Substitutions in a minibinder against ribosomal protein uS17

The target is small ribosomal subunit protein uS17 from Nitratidesulfovibrio vulgaris.

Target sequence: MSEATYQRKGRTLVGIVVSDKNDKTIVVRVETLVKHPLLKKYVRRRKKFTAHDPMNECGIGDKVKIIEFRPLSRNKRWHLESILEKAV

Starting minibinder sequence: HGKSPALLAEEAYQFRLLVRVVDYYMAIQENLYDAGTSAQAAREPRNSRRERREYARDARENRRQARRLKRKEGAVVRLYVESNRRIEALRRQQ

The two are predicted to dock like this:
Amino acid sequence: MSEATYQRKGRTLVGIVVSDKNDKTIVVRVETLVKHPLLKKYVRRRKKFTAHDPMNECGIGDKVKIIEFRPLSRNKRWHLESILEKAV
Amino acid sequence: HGKSPALLAEEAYQFRLLVRVVDYYMAIQENLYDAGTSAQAAREPRNSRRERREYARDARENRRQARRLKRKEGAVVRLYVESNRRIEALRRQQ
């Protein structure tokens, strides 16, 4: 039996669930504080990512970690990796 | 009153430029990351020959995109620098 094939490493992001209205789908808002290396200025960026939640585990307000599905950059999708904090 | 209308307008413009520069910078880093990991996967002997070719193509596409974004970022950085000079001049007039 051969070893598992090497796959490109996916990125992970941490954010807050802002929508779970679609079946097996969440929208996660990720906030990043970015420093431009040349201009030396900080900018806070908020982006929304749609991720697959196959077990419908998430609720709005949950802090989650999502992971990029591979194999290719043009086909990547986001998937729930773990729930870090449940909303109260 | 605080700042003149001209200074306020220029500061708002400069902030919009900064946001664009940062967005380009982030996209460049994402493409460089994808290029690097795909290049690594293209050298992995455990992957099939077809898979390695696909990863190599993906790496090239990401590097090409990063270069295009770098040119766009550079253009916006130049606008930012010019805007900063106008802000400095306007502040001296205050």
């Amino acid at each position: 039996m051969s070893e598992a094939t090497y796959q490109r490493k996916g990125r992970t992001l941490v954010g807050i669930v802002v929508s779970d209205k679609n079946d097996k789908t969440i929208v996660v808002r990720v906030e990043t504080l970015v420093k431009h290396p040349l201009l030396k200025k900080y900018v806070r960026r908020r982006k929304k990512f749609t991720a697959h939640d196959p077990m419908n585990e998430c609720g709005i307000g949950d802090k989650v970690k999502i992971i990029e599905f591979r194999p290719l950059s043009r086909n990547k999708r986001w998937h729930l990796e773990s729930i870090l904090e449940k909303a109260v | 009153h605080g700042k003149s209308p001209a200074l306020l307008a220029e500061e708002a413009y400069q902030f919009r430029l900064l946001v664009r520069v940062v967005d380009y910078y982030m996209a460049i880093q994402e493409n460089l990351y994808d290029a690097g990991t795909s290049a690594q996967a293209a050298r992995e002997p455990r992957n099939s020959r077809r898979e390695r070719r696909e990863y190599a193509r993906d790496a090239r596409e990401n590097r090409r995109q990063a270069r295009r974004l770098k040119r766009k970022e550079g253009a916006v950085v130049r606008l930012y620098v010019e805007s900063n000079r106008r802000i400095e001049a306007l502040r001296r007039q205050q």

Every structure and every change in binding described here comes from a computer model that predicts and assesses interfaces, and none is measured.

The first design makes the substitution V22L in the starting sequence, which serves as the template. Val22, in the binder's first helix, rests against Val34 and Val43 on the target's strands. Predicted affinity is lower. Leucine keeps both contacts and also reaches the target's His36, so the extra reach brings no net benefit. Its shape may suit this surface less well than that of valine, which branches close to the backbone. The template keeps Val22.

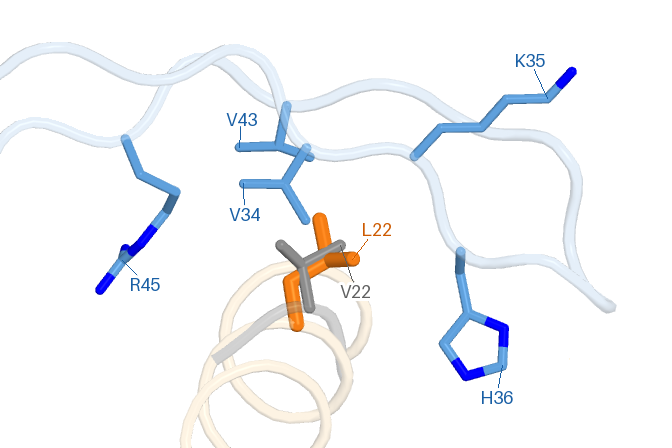
V22L beside target Val34, His36 and Val43, with the old side chain in gray, the new one in orange and target residues in blue. Only one of the repeated predictions is pictured each time, with dashes for its possible hydrogen bonds; the description keeps to bonds found in a majority of the models.

E73N alters the binder's second helix, where Glu73 lies against the target's His36 and forms a hydrogen bond with it. Predicted binding is reduced, and the substitution is dropped. Asn73 makes no lasting contact with the target. Asparagine can form hydrogen bonds too, but it is uncharged and one carbon shorter, and probably cannot span the gap to the histidine.

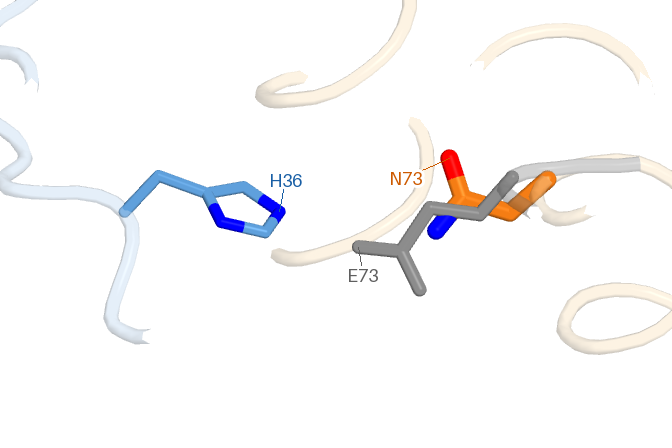
E73N and the target's His36.

D23N/T37E/Y80L changes both helices. In the first, Asp23 forms a salt bridge with target Arg45, and Thr37 lies against target Arg8 and hydrogen bonds to it. In the second, Tyr80 contacts target Leu39. Predicted affinity is much lower, and the template stands. The model cannot place this binder reliably, so there are no new contacts to read. Disturbing widely separated attachment points together may be the cause, but no single substitution can be blamed.

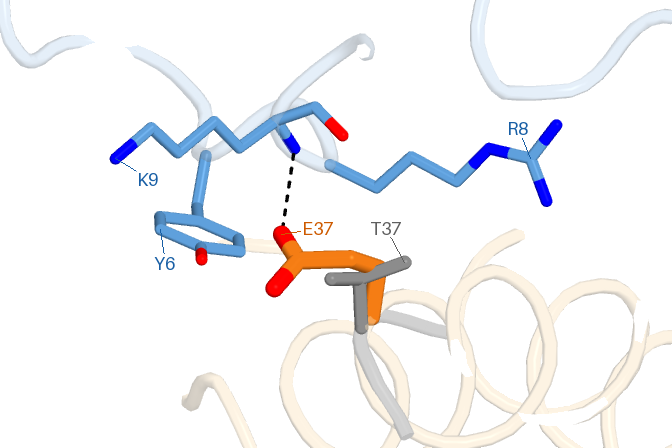
T37E with target Tyr6, Arg8 and Lys9.

L18E puts a charge into the first helix, where Leu18 leans on the target's Lys41 and Val43. Predicted binding is essentially unchanged. Glu18 leaves Val43, touches target Leu39 and forms a salt bridge with Lys41, while several contacts shift elsewhere. The new charge pair may roughly repay the lost hydrophobic contact. With no clear gain, Leu18 stays.

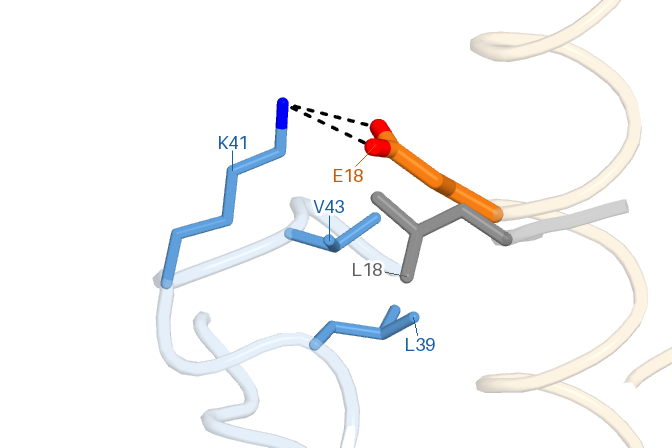
L18E among target Leu39, Lys41 and Val43.

The next design is V22I/A41G/E51Q. In the first helix, Val22 contacts target Val34 and Val43, and Ala41 contacts target Tyr6. Glu51, in the second helix, only grazes target Thr5. Predicted affinity is higher, and this design becomes the template.

Ile22 extends to the target's His36 and Arg45, while Gly41 all but loses Tyr6. Gln51 lies against target Glu3 and hydrogen bonds to target Thr5 and the backbone of Ala4, plausibly because a neutral amide approaches Glu3 more easily than another acid does. The binder's Thr37 and Ser38 also engage target Arg70, although some contacts with target Arg8 disappear. This design alone cannot show which substitution matters.

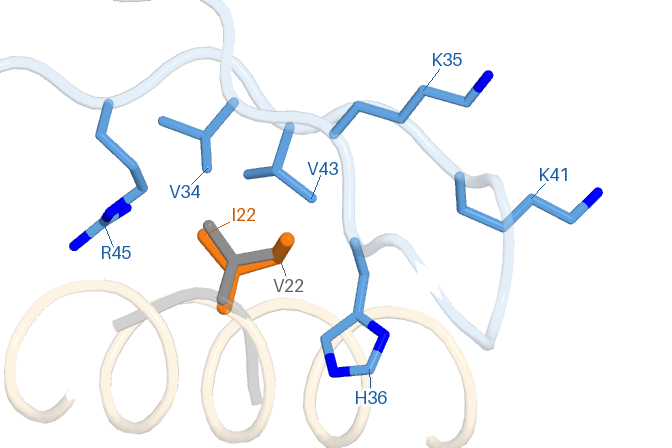
V22I with target Val34, His36, Val43 and Arg45.

D34E lengthens an acidic side chain in the first helix. Asp34 forms salt bridges with the target's Arg11, Arg70 and Lys76, and sits near the like charge of its Glu68. Predicted affinity is about the same, so Asp34 is retained. Glu34 still pairs with Arg11 and Lys76 but loses Arg70. Keeping a negative charge in this basic patch may matter more than its exact reach.

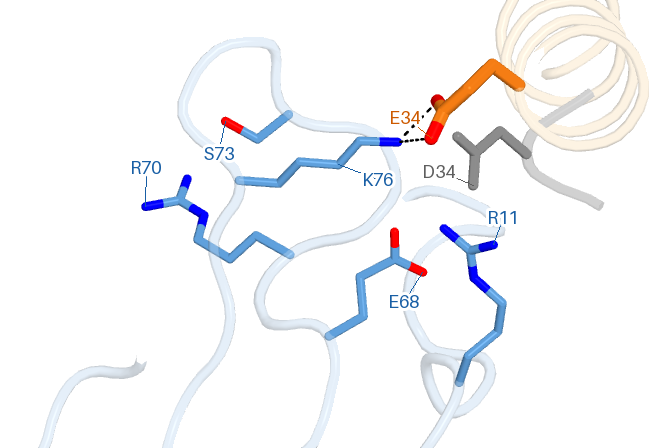
D34E amid target Arg11, Glu68, Arg70 and Lys76.

I22V restores valine where the template's Ile22 touches target Val34, His36, Val43 and Arg45. Predicted binding is unchanged, and the template keeps isoleucine. Valine contacts only Val34 and Val43, so the additional contacts of isoleucine seem to be worth little here. This suggests that the earlier gain comes from A41G, E51Q or the pair together.

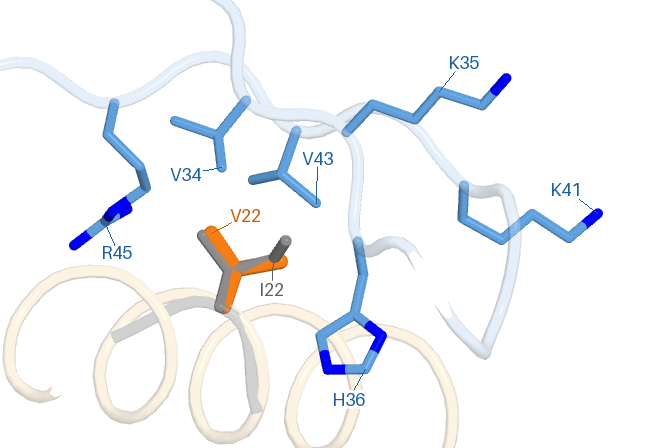
I22V facing target Val34, His36, Val43 and Arg45.

R46E reverses a charge in the loop between the binder's helices, where Arg46 lies against target Tyr6. There is no clear change in predicted affinity, and Arg46 remains. Glu46 merely brushes target Met1, and the binder's neighboring Asn47 also lets go of Tyr6. The loop's hold on this tyrosine apparently contributes little.

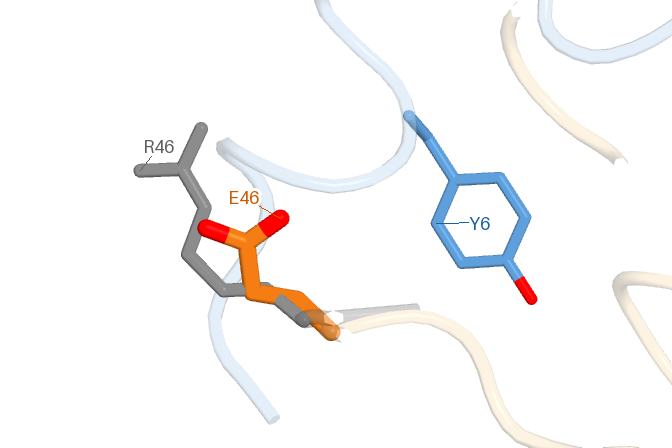
R46E and the target's Tyr6.

Y33E/Q40E/R46E introduces glutamates in the first helix and the loop. Tyr33 rests on target Arg8 and Arg11, Gln40 on target Arg8, and Arg46 on target Tyr6. Predicted binding is reduced, and the design is set aside. Glu33 forms a salt bridge with Arg11, but Glu40 only skims Tyr6, Glu46 has no stable partner, and the binder's Thr37 loses its hydrogen bond to Arg8. Since R46E alone is neutral, suspicion falls on the other substitutions or on the combination. An aromatic ring offers arginine a broad surface that a charge pair may not replace.

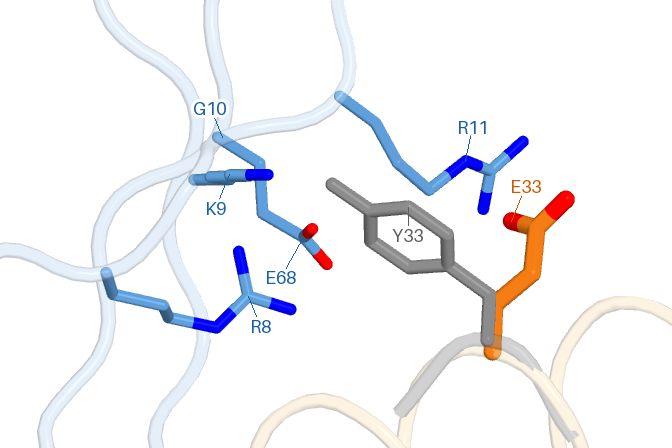
Y33E near target Arg8, Arg11 and Glu68.

R46H tries histidine in place of the loop arginine that contacts target Tyr6. Predicted affinity holds level, so the template is kept. His46 finds no consistent contact, and the binder's Asn47 and Gln51 lose hydrogen bonds to the target's backbone. As with glutamate, the result suggests that little depends on position 46.

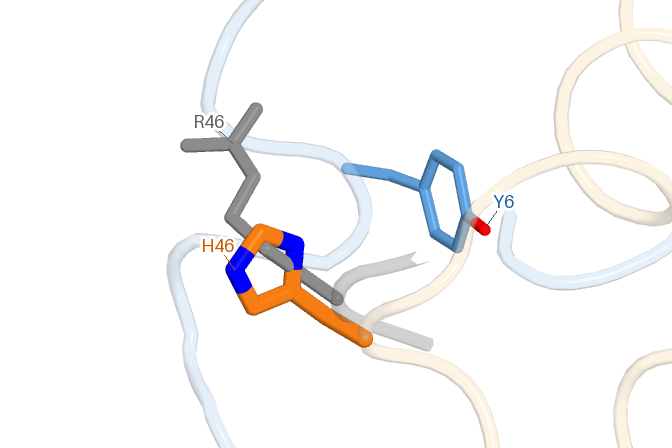
R46H shown with target Tyr6.

Q40A trims Gln40, which lies against target Arg8 from the end of the first helix, to a methyl group. This leaves predicted binding unchanged, and it is not carried forward. Ala40 makes only a glancing contact with target Tyr6. The glutamine seems dispensable, which points toward Y33E in the triple glutamate design, although alanine does not test the effect of a charge at position 40.

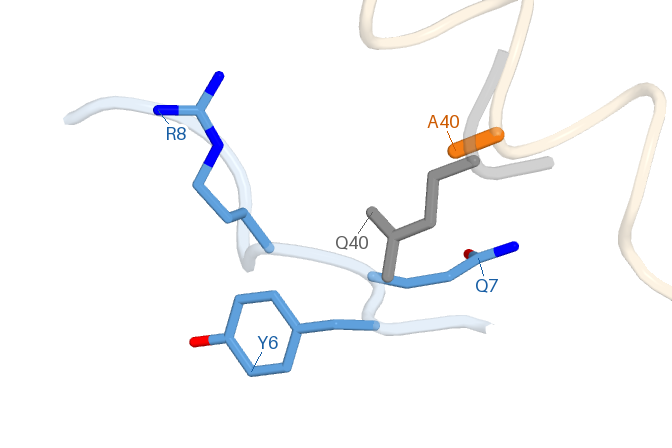
Q40A with target Tyr6, Gln7 and Arg8.

N47Q adds a carbon to the loop's Asn47, which touches target Tyr6 and hydrogen bonds to its backbone. Predicted affinity is similar to that of the template, which stays in place. Gln47 has no persistent target contact, and the binder's Arg46 and Thr37 lose their contacts with target Tyr6 and Arg8, respectively. The contacts do not explain why these losses cost so little, though this end of the target may be flexible.

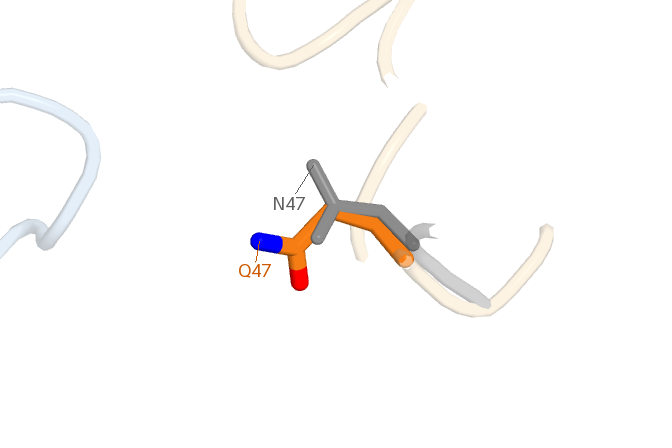
N47Q, with the old binder laid onto the new pose and no target residue near enough to draw.

E30Y places an aromatic ring in the first helix, where Glu30 forms salt bridges with the target's Arg11 and Lys76. The design has lower predicted affinity and is discarded. Tyr30 lies against Arg11 but cannot pair with either charge, and the binder's Thr37 and Ser38 lose target Arg70. The glutamate probably helps hold this stretch of helix against the basic patch.

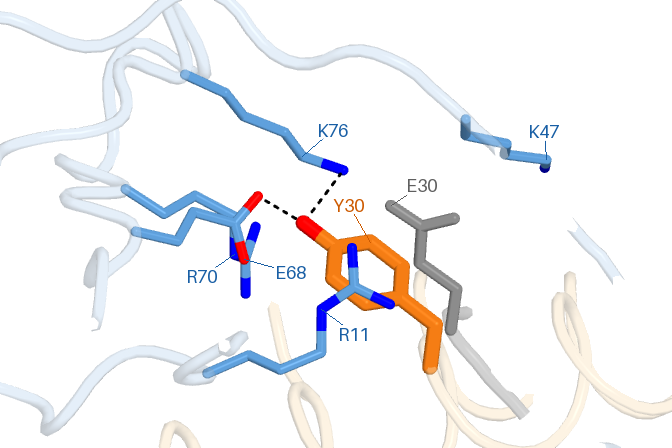
E30Y among target Arg11, Lys47, Glu68, Arg70 and Lys76.

Q40F/Q51E/D58F involves both helices. Gln40 contacts target Arg8, and Gln51 engages target Glu3, Ala4 and Thr5. Asp58, in the second helix, pairs with target Arg70, touches target Leu72 and hydrogen bonds to target Ser73. Overall, predicted binding is unchanged, and none of these substitutions is adopted. Phe40 lies along target Gln7 and Arg8, Glu51 keeps the bond to Thr5 and touches Leu72, and Phe58 rests on Leu72 and target Arg74. New nonpolar contact may offset the lost polar bonds, but the individual effects cannot be separated.

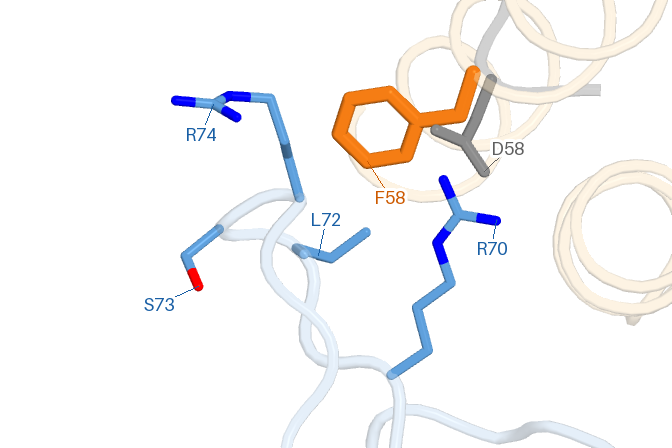
D58F beside target Arg70, Leu72, Ser73 and Arg74.

Q14L replaces Gln14, a residue of the first helix with no regular target contact. Predicted affinity stays where it is, as does the template. Leu14 also makes no lasting contact, so its hydrophobic side chain presumably has nothing on the target to bury itself against.

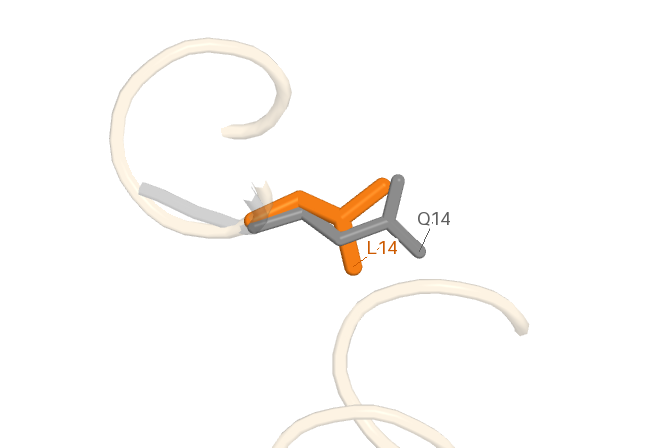
Q14L, with no target residue close enough to be shown.

V21A shrinks Val21, which contacts the target's His36 and Leu39 from the first helix. Predicted binding is improved, and Ala21 enters the template. The alanine itself scarcely reaches either residue. However, the binder's Leu18 now touches Leu39 and its Ile22 reaches target Lys35, while its Tyr25 loses His36. A smaller side chain may let the helix settle more comfortably against the target's strands.

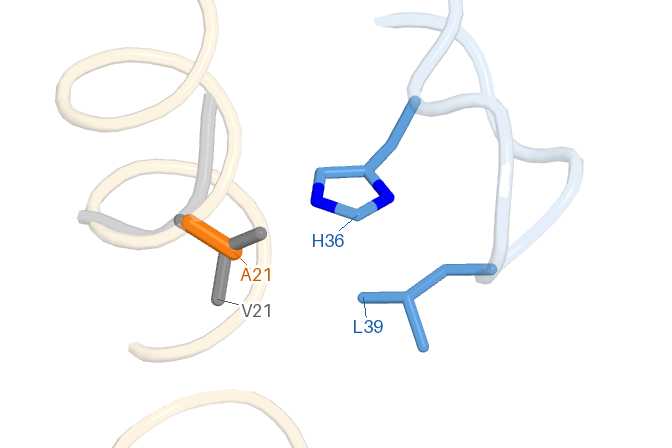
V21A opposite target His36 and Leu39.

I22V is now made beside Ala21, in a template where Ile22 contacts target Val34, Lys35, His36, Val43 and Arg45. Predicted affinity is higher, making this the new template. Val22 touches Val34, His36 and Val43, whereas beside Val21 it does not reach His36. The same substitution is neutral in that earlier setting, so the two positions appear coupled. If alanine lets the helix sit closer, valine may fill the remaining space better than isoleucine.

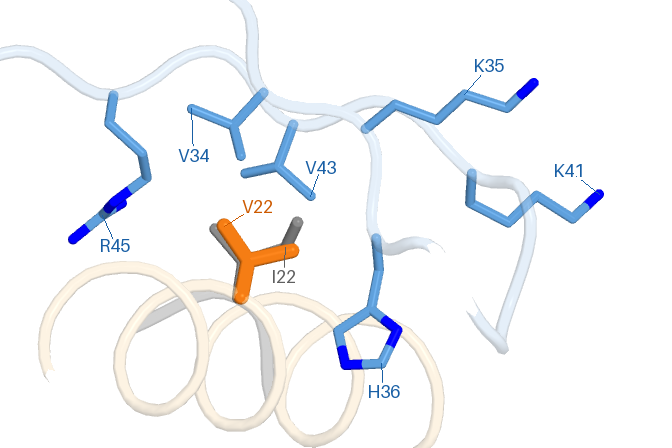
I22V with target Val34, Lys35, His36, Val43 and Arg45.

Y33A removes the ring of Tyr33, which lies against target Arg8 and Arg11 and hydrogen bonds to Arg8 through its own backbone. The result is reduced predicted binding, so Tyr33 is kept. Ala33 touches only Arg11. Nearby salt bridges also shift: the binder's Glu30 trades Arg11 for target Lys47, and its Asp34 loses target Arg70. The ring probably both supports the arginines and helps organize the surrounding charges, which also fits the design containing Y33E.

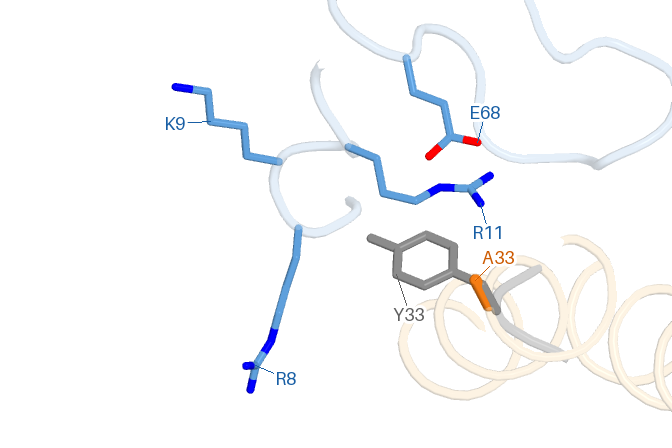
Y33A near target Arg8, Lys9, Arg11 and Glu68.

L18I/T37W/S38E falls entirely in the first helix. Leu18 contacts target Leu39, Lys41 and Val43. Thr37 sits among target Gln7, Arg8 and Arg70, with a hydrogen bond to Arg8, and Ser38 hydrogen bonds to Arg70. Predicted binding is sharply reduced, and the template is retained. Ile18 loses Val43, Trp37 spreads onto target Lys9 and Gly10 without the hydrogen bond, and Glu38 forms a salt bridge with Arg70. Meanwhile, the binder's Tyr33 loses Arg8 and its Asp34 loses target Arg11. The bulky tryptophan may disrupt this arginine network, but its effect is not isolated.

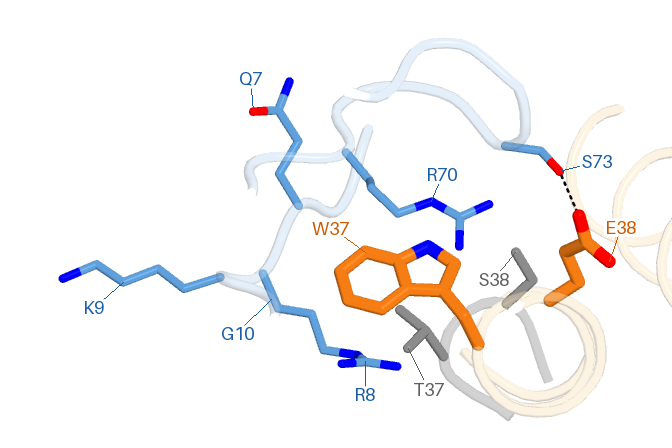
T37W/S38E with target Gln7, Arg8, Lys9, Gly10 and Arg70.

The best design overall is the starting sequence with V21A/A41G/E51Q, position 22 having returned to valine. Its predicted affinity is much higher than that of the start, and its interface is modelled with confidence.

Final sequence: HGKSPALLAEEAYQFRLLVRAVDYYMAIQENLYDAGTSAQGAREPRNSRRQRREYARDARENRRQARRLKRKEGAVVRLYVESNRRIEALRRQQ

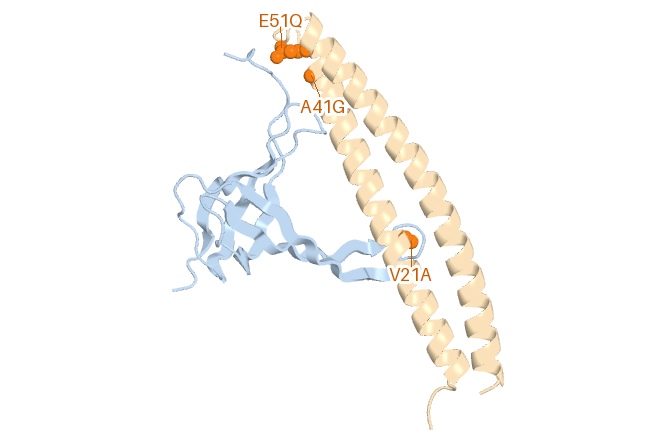
The whole final complex, with the target in pale blue, the binder in pale orange and side chains that differ from the start as orange spheres.

Against the target's Val34, His36, Leu39 and Val43, the predictions favor a compact hydrophobic face. Alanine at binder position 21 with valine at 22 does best, surrounded by Leu18, Tyr25, Met26, Val77 and Tyr80, although position 18 tolerates glutamate. At the edge of this patch, position 73 favors glutamate over asparagine for reaching target His36, and the binder's Asp23 pairs with target Arg45.

Against the target's Arg8, Arg11, Arg70 and Lys76, the predictions favor acids around an aromatic ring: glutamate at binder position 30, tyrosine at 33, and either aspartate or glutamate at 34. The small, polar Thr37 and Ser38 complete this part of the binder, though neither is tested alone. Gly41 and Gln51 are best kept as a pair, since their contributions are unresolved, while positions 14, 40, 46 and 47 tolerate the single substitutions tried.

The predictions argue against extra bulk at binder positions 21 and 22, giving up the acid at 30 or 73, and removing the ring at 33. Large or charged residues at 37 also call for caution, since both of the steepest drops in predicted affinity include one.